Designing a minibinder against the phosphocarrier protein HPr

The binder covers a mostly helical surface of HPr from Planococcus, where alanines and larger hydrophobic side chains lie among charged and polar residues, with short stretches of loop alongside. All structures and binding effects described here are computed, and none is measured.

Target sequence: MAHKKFFITAEEGLHARPAAALVSEANRFESELSLEFKDTKVNMKSILGVMGLGIPTRSDITIHAEGPDEQEAIAGTSALLLEKGMIDADS

Starting binder, 87 residues: SNPLDELKEMVKDYTLAAELIEAQYKVPSKKSKDLLKDFEDAIKEAKKKVKKDEKGKDEVTAAEVKEYDKKVYKAVMKLVKQLKKEQ

At the start, the binder's first helix surrounds target Arg17 with Met10, Asp13 and Tyr14, and sets Leu20 against target Ala20, Val23 and Ile47. Its third helix adds a salt bridge from Asp69 to the same arginine and covers target Ala16, Leu48 and Met51. All mutations are in the binder. Each variant is made from, and compared with, the current lead, which is initially the starting design.

Is K12A/A17L predicted to be a stronger or weaker binder than the starting design?

Result: Stronger, and it becomes the current lead. In the first helix, Ala17 only grazes target Ala20 and Met51, whereas Leu17 rests against target Ala20 and Ile47. Position 12 makes no lasting contact with either side chain. Fuller hydrophobic packing may help, but the effects of the two mutations cannot be separated.

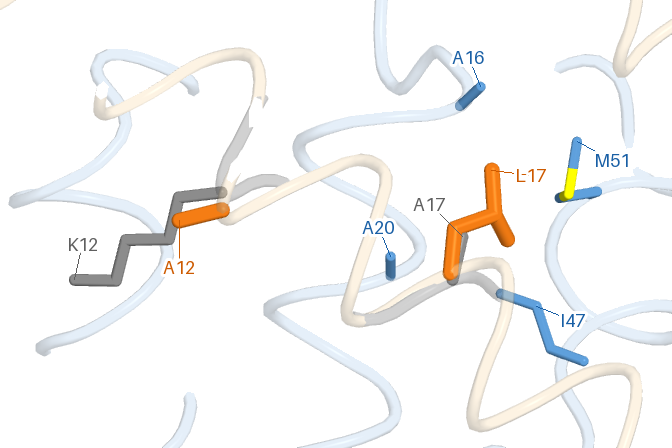
A17L and K12A with target Ala16, Ala20, Ile47 and Met51, showing old side chains in gray, new ones in orange and target residues in blue. Throughout, dashed lines are the polar contacts of just the one model drawn; the text follows the consensus of the predictions, so the two can differ.

How is L17N/Y25V expected to alter the interaction with the target?

Result: The predicted interaction is diminished, so the lead stays. Asn17 hydrogen-bonds to the backbone of target Ala16 but brings an amide among nonpolar side chains. In the loop after the first helix, Val25 still touches target Leu48 but lacks the tyrosine's hydrogen bonds to target Ser46 and the Leu48 backbone. Either change could be responsible.

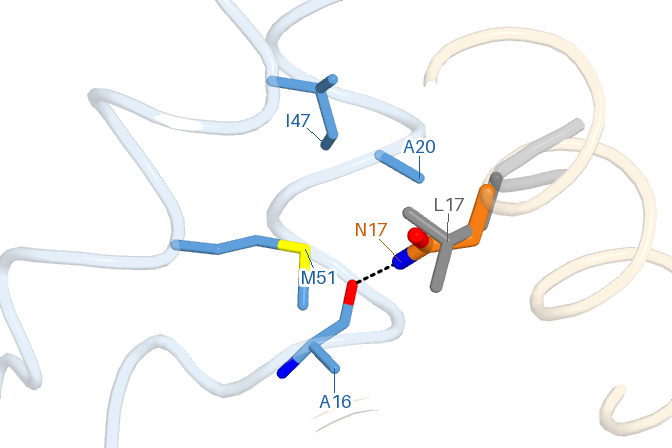
L17N with target Ala16, Ala20, Ile47 and Met51.

What binding outcome is expected for L17K/Y25H relative to the current lead?

Result: Likely much impaired, and the variant is dropped. Lys17 reaches the backbone of target Ala16 and lies against target Ala20 and Met51, where shielding its charge from water is probably costly. His25 retains only the tyrosine's packing against target Leu48.

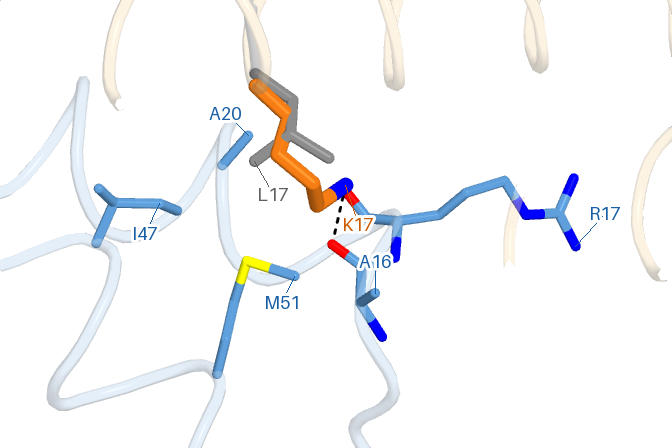
L17K with target Ala16, Arg17, Ala20, Ile47 and Met51.

Is Y14D/L20M likely to be harmful to binding?

Result: Yes, likely very harmful, and it is set aside. In the lead, Tyr14 lies against target Arg17, and Leu20 against target Ala20, Val23 and Ile47. The variant cannot be placed reliably on the target, so there are no new contacts to explain the loss.

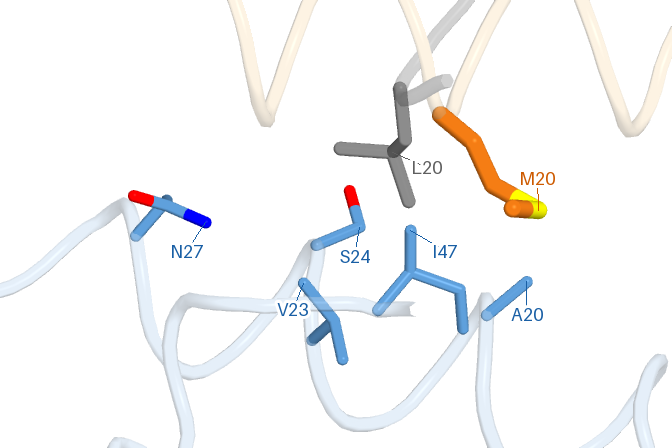
L20M with target Ala20, Val23, Ser24, Asn27 and Ile47.

Could E6P/D13G give the binder a tighter hold on the target?

Result: No, a looser hold is predicted, and the lead stands. Asp13 forms salt bridges with target Arg17 and Lys84, which glycine cannot replace, and the bridge from Glu9 to target Lys84 also disappears. Position 6 has no stable contact, though proline and glycine may both unsettle the first helix.

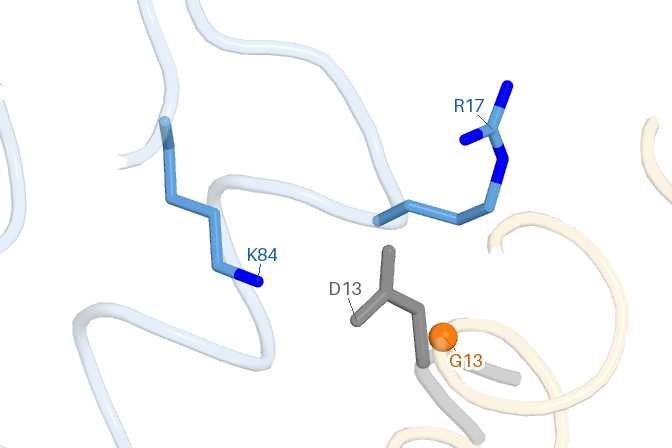
D13G with target Arg17 and Lys84.

Which is predicted to bind more strongly, M10E/L20V or the current lead?

Result: The lead, which is retained. Glu10 lies against target Arg17 as methionine does, but the shorter Val20 keeps target Ile47 while losing target Ala20 and Val23. Reduced coverage of this hydrophobic patch is a plausible cause, although contacts also shift elsewhere.

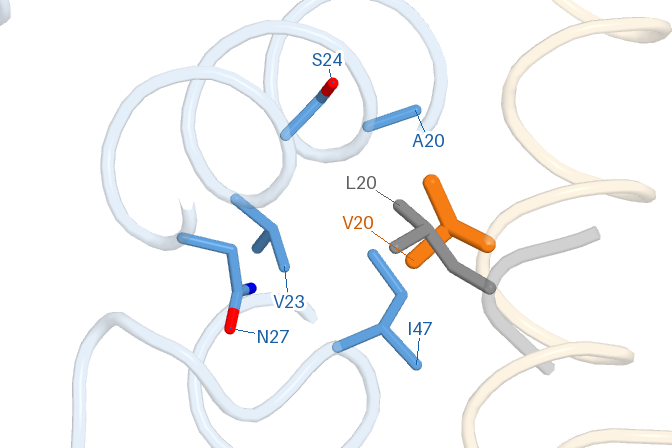
L20V with target Ala20, Val23 and Ile47.

Is E9A/L17H predicted to be a stronger or weaker binder than the current lead?

Result: Far weaker, so it is discarded. Ala9 gives up the salt bridge to target Lys84. His17 touches target Ala16 and Met51 as well as the leucine's partners, but a polar ring may suit these nonpolar surroundings poorly. Wider contact need not be more favorable contact.

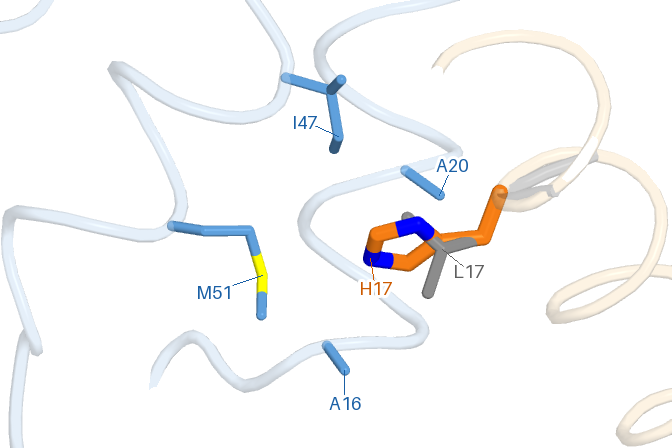
L17H with target Ala16, Ala20, Ile47 and Met51.

How is Y25N/Y73E expected to alter the interaction?

Result: The predicted interaction is enhanced, and this becomes the current lead. Asn25 touches target Leu48 but loses the tyrosine's hydrogen bonds and its contact with target Ile47. In the third helix, Glu73 stays against target Ala16 while approaching the like-charged target Glu12. These local changes do not explain the gain. Renewed packing of Ile21 against target Ile47, and of Leu83 against target Leu48, may contribute, though it also appears in variants that fare worse.

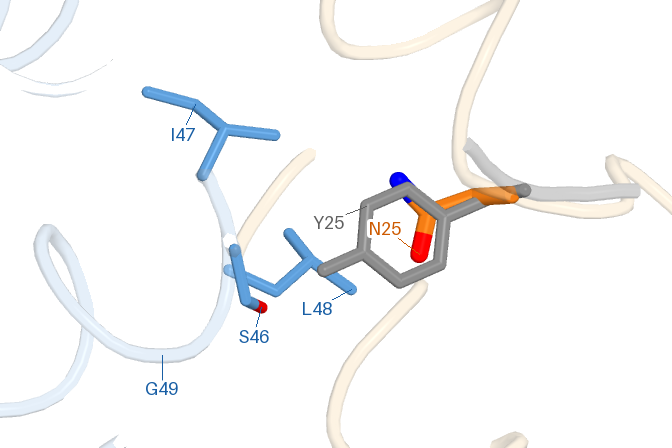
Y25N with target Ser46, Ile47, Leu48 and Gly49.

What binding outcome is expected for D5K/L17A relative to the current lead?

Result: Likely comparable, and the lead is unchanged. Position 5 has no lasting contact. Leu17 now meets target Ala16, Ala20, Ile47 and Met51, and alanine surrenders nearly all of that. The contacts do not explain this tolerance, which cautions against crediting the earlier gain to leucine alone.

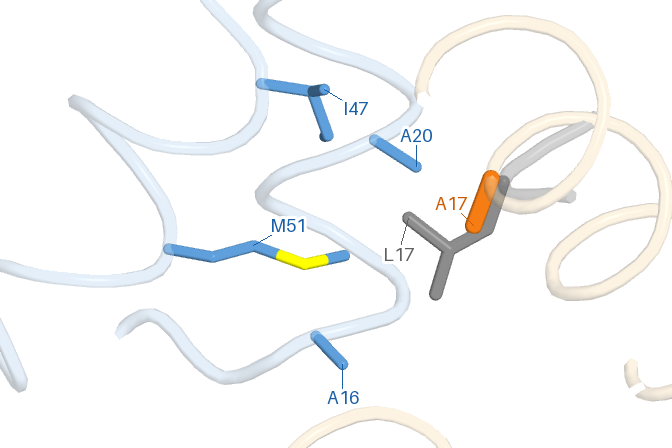
L17A with target Ala16, Ala20, Ile47 and Met51.

Is L17F/L20H likely to be harmful to binding?

Result: No, likely neutral, and it is not carried forward. Phe17 keeps the leucine's nonpolar partners. His20 preserves contact with target Ala20, Val23 and Ile47 and adds hydrogen bonds to target Ser24 and the Ala20 backbone, while Leu16 loses target Ser24. Those bonds may offset the cost of placing a polar ring here.

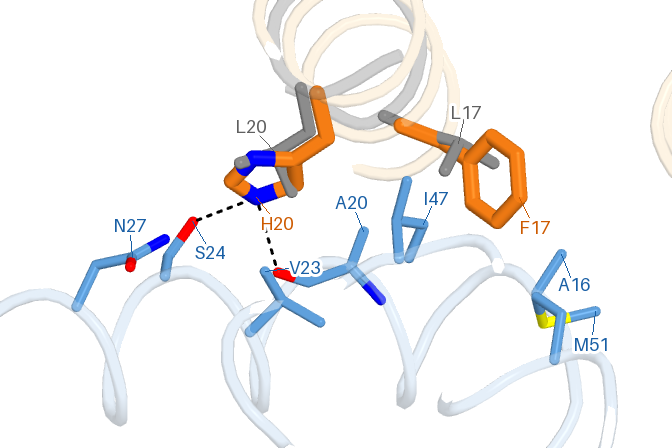
L20H and L17F with target Ala16, Ala20, Val23, Ser24, Ile47 and Met51.

Could L17A/D58E give the binder a tighter hold?

Result: No, the modelled hold stays similar, and the lead remains. Ala17 again only brushes target Ala20 and Met51, loop position 58 makes no stable contact, and Glu9 regains its salt bridge to target Lys84. A large side chain at position 17 appears dispensable in this background.

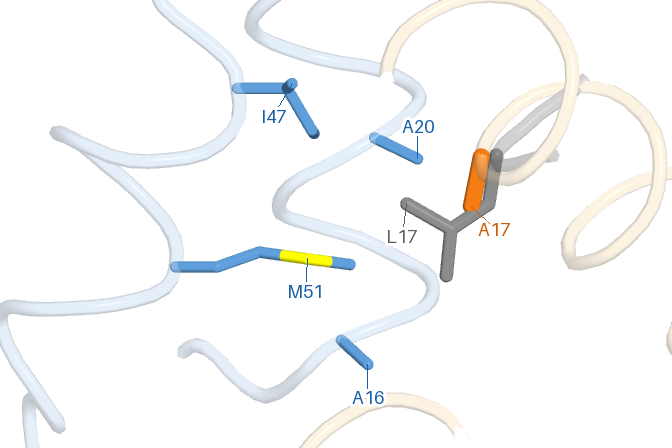
L17A beside target Ala16, Ala20, Ile47 and Met51.

Which is predicted to bind more strongly, L20Y/L83Y or the current lead?

Result: The lead, so neither mutation is kept. Tyr20 hydrogen-bonds to target Ser24 but loses target Ala20 and Val23, and nearby Leu16 loses its packing too. In the third helix, Tyr83 touches target Leu48 as leucine does. Tyrosine may be too long to fit at position 20, though its effect is not isolated.

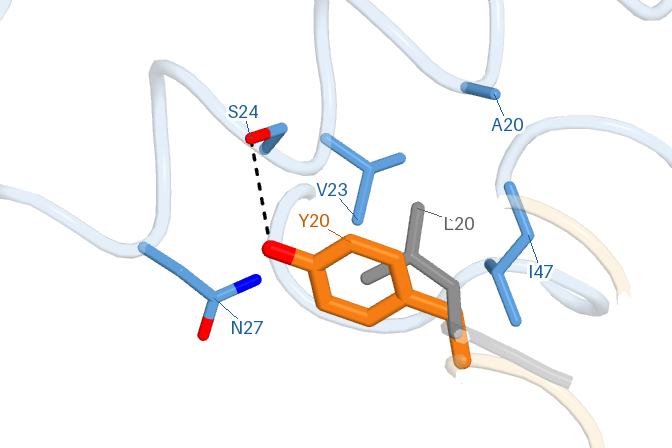
L20Y with target Ala20, Val23, Ser24 and Ile47.

Is P28M/K84L predicted to be a stronger or weaker binder than the current lead?

Result: Stronger, and it takes over as the lead. Near the end of the third helix, Lys84 lies against target Gly52, whereas Leu84 joins Val80 and Leu83 around target Leu48. A fuller hydrophobic cluster plausibly helps. Loop position 28 has no persistent contact either way, but replacing its proline could act indirectly.

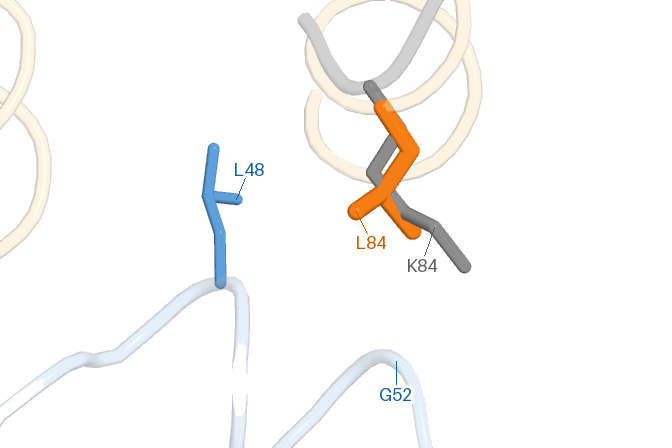
K84L with target Leu48 and Gly52.

How is E9D/E73Q expected to alter the interaction?

Result: The predicted interaction is essentially unaltered, and the lead stays. Position 9 makes only glancing contact with either acid. Gln73 removes the like-charge pairing with target Glu12 but scarcely reaches that residue or target His15 and Ala16. The repulsion may be mild, perhaps because water screens it.

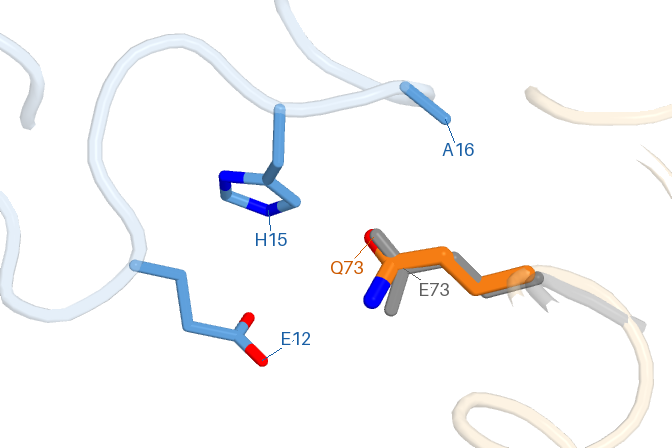
E73Q with target Glu12, His15 and Ala16.

What binding outcome is expected for D13K/Q24D relative to the current lead?

Result: Likely severely impaired, and the variant is rejected. No dependable bound structure emerges, so any explanation rests on the old contacts. Lys13 replaces a salt-bridge partner of target Arg17 with a like charge. Gln24, at the end of the first helix, hydrogen-bonds to the backbone of target Lys45 and Ile47, a role that the shorter aspartate, lacking a side-chain donor, probably cannot fill.

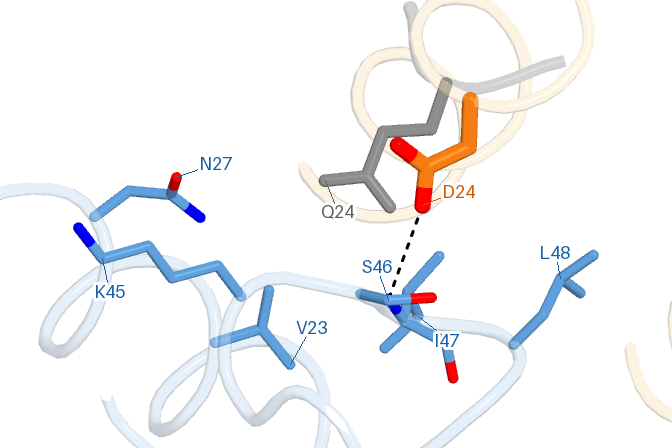
Q24D with target Val23, Asn27, Lys45, Ser46, Ile47 and Leu48.

Is Y14N/N25H likely to be harmful to binding?

Result: Yes, likely harmful, so the lead is kept. Tyr14 rests against target Arg17, which Asn14 hardly reaches. His25 makes fuller contact with target Leu48 than Asn25 now does. Losing the aromatic ring beside the arginine seems the likelier cause, although histidine could contribute.

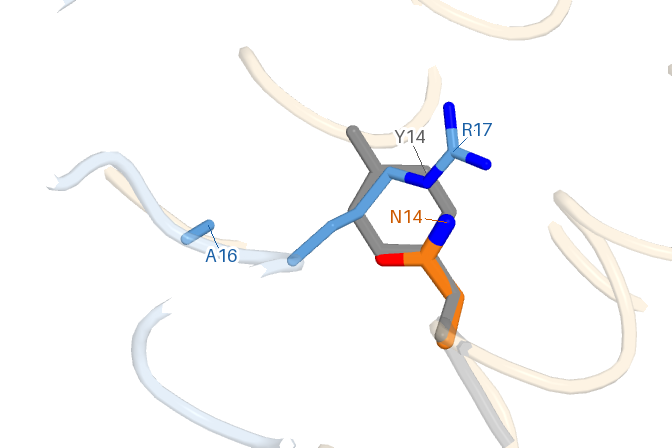
Y14N with target Ala16 and Arg17.

Could L16K/V80F give the binder a tighter hold?

Result: No, the computed hold is looser, and the lead stands. Leu16 covers target Ala20 and Ser24, while Lys16 only skims the serine. Phe80 adds target Gly52 to the valine's contacts with target Leu48 and Met51, but Ile21 and Leu84 lose their packing. The larger ring may push its neighbors off the target, compounding the loss at position 16.

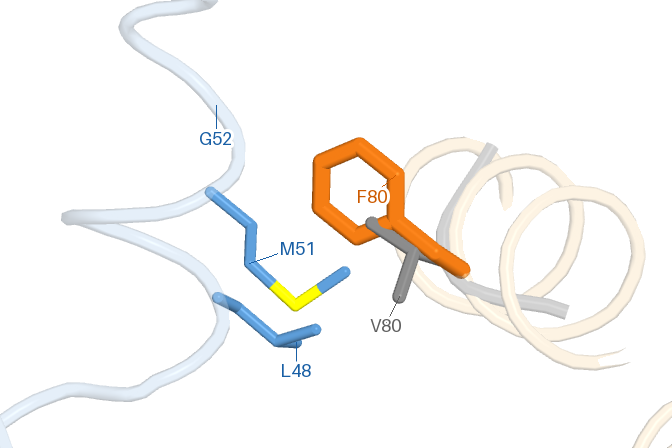
V80F with target Leu48, Met51 and Gly52.

The best design overall carries K12A/A17L/Y25N/P28M/Y73E/K84L. It is predicted to bind far better than the starting design, and its interface is modelled with confidence.

Final sequence: SNPLDELKEMVADYTLLAELIEAQNKVMSKKSKDLLKDFEDAIKEAKKKVKKDEKGKDEVTAAEVKEYDKKVEKAVMKLVKQLLKEQ

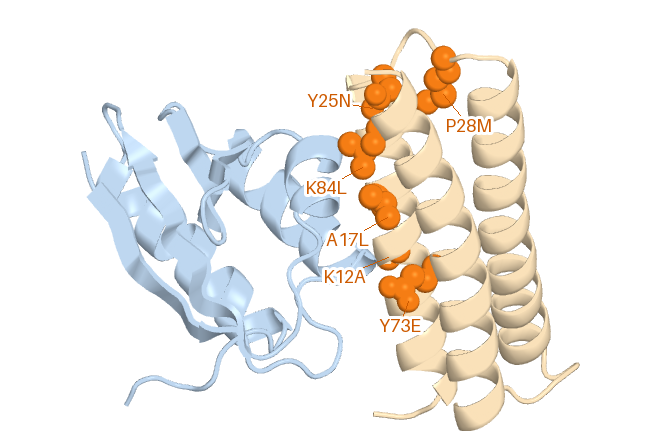
The whole final complex, with the target in pale blue, the binder in pale orange and side chains that differ from the start as orange spheres.

Since the mutations come in pairs, the preferences of single positions remain inferences. Around target Arg17, the predictions favor acidic partners at binder positions 13 and 69, with aromatic Tyr14 and Met10 alongside. Over target Ala20, Val23 and Ile47, they favor the hydrophobic face formed by Leu16, Leu17, Leu20 and Ile21. Position 17 accepts nonpolar side chains from alanine to phenylalanine, while position 20 does best with one that spans the patch, as leucine and histidine do. Gln24 supplies hydrogen bonds to the target backbone, and aliphatic residues at 80, 83 and 84 enclose target Leu48. Tyrosine is not needed at binder position 25 or 73.

The predictions argue against losing the acid at binder position 13 or the ring at 14, against polar or charged residues at 17, and against valine or tyrosine at 20. Lys16, Met20, Asp24 and Phe80 are also suspect, since each appears in a variant with weaker predicted binding. Overall, they favor close nonpolar packing and a well-partnered target Arg17 over new hydrogen bonds gained at the expense of that packing.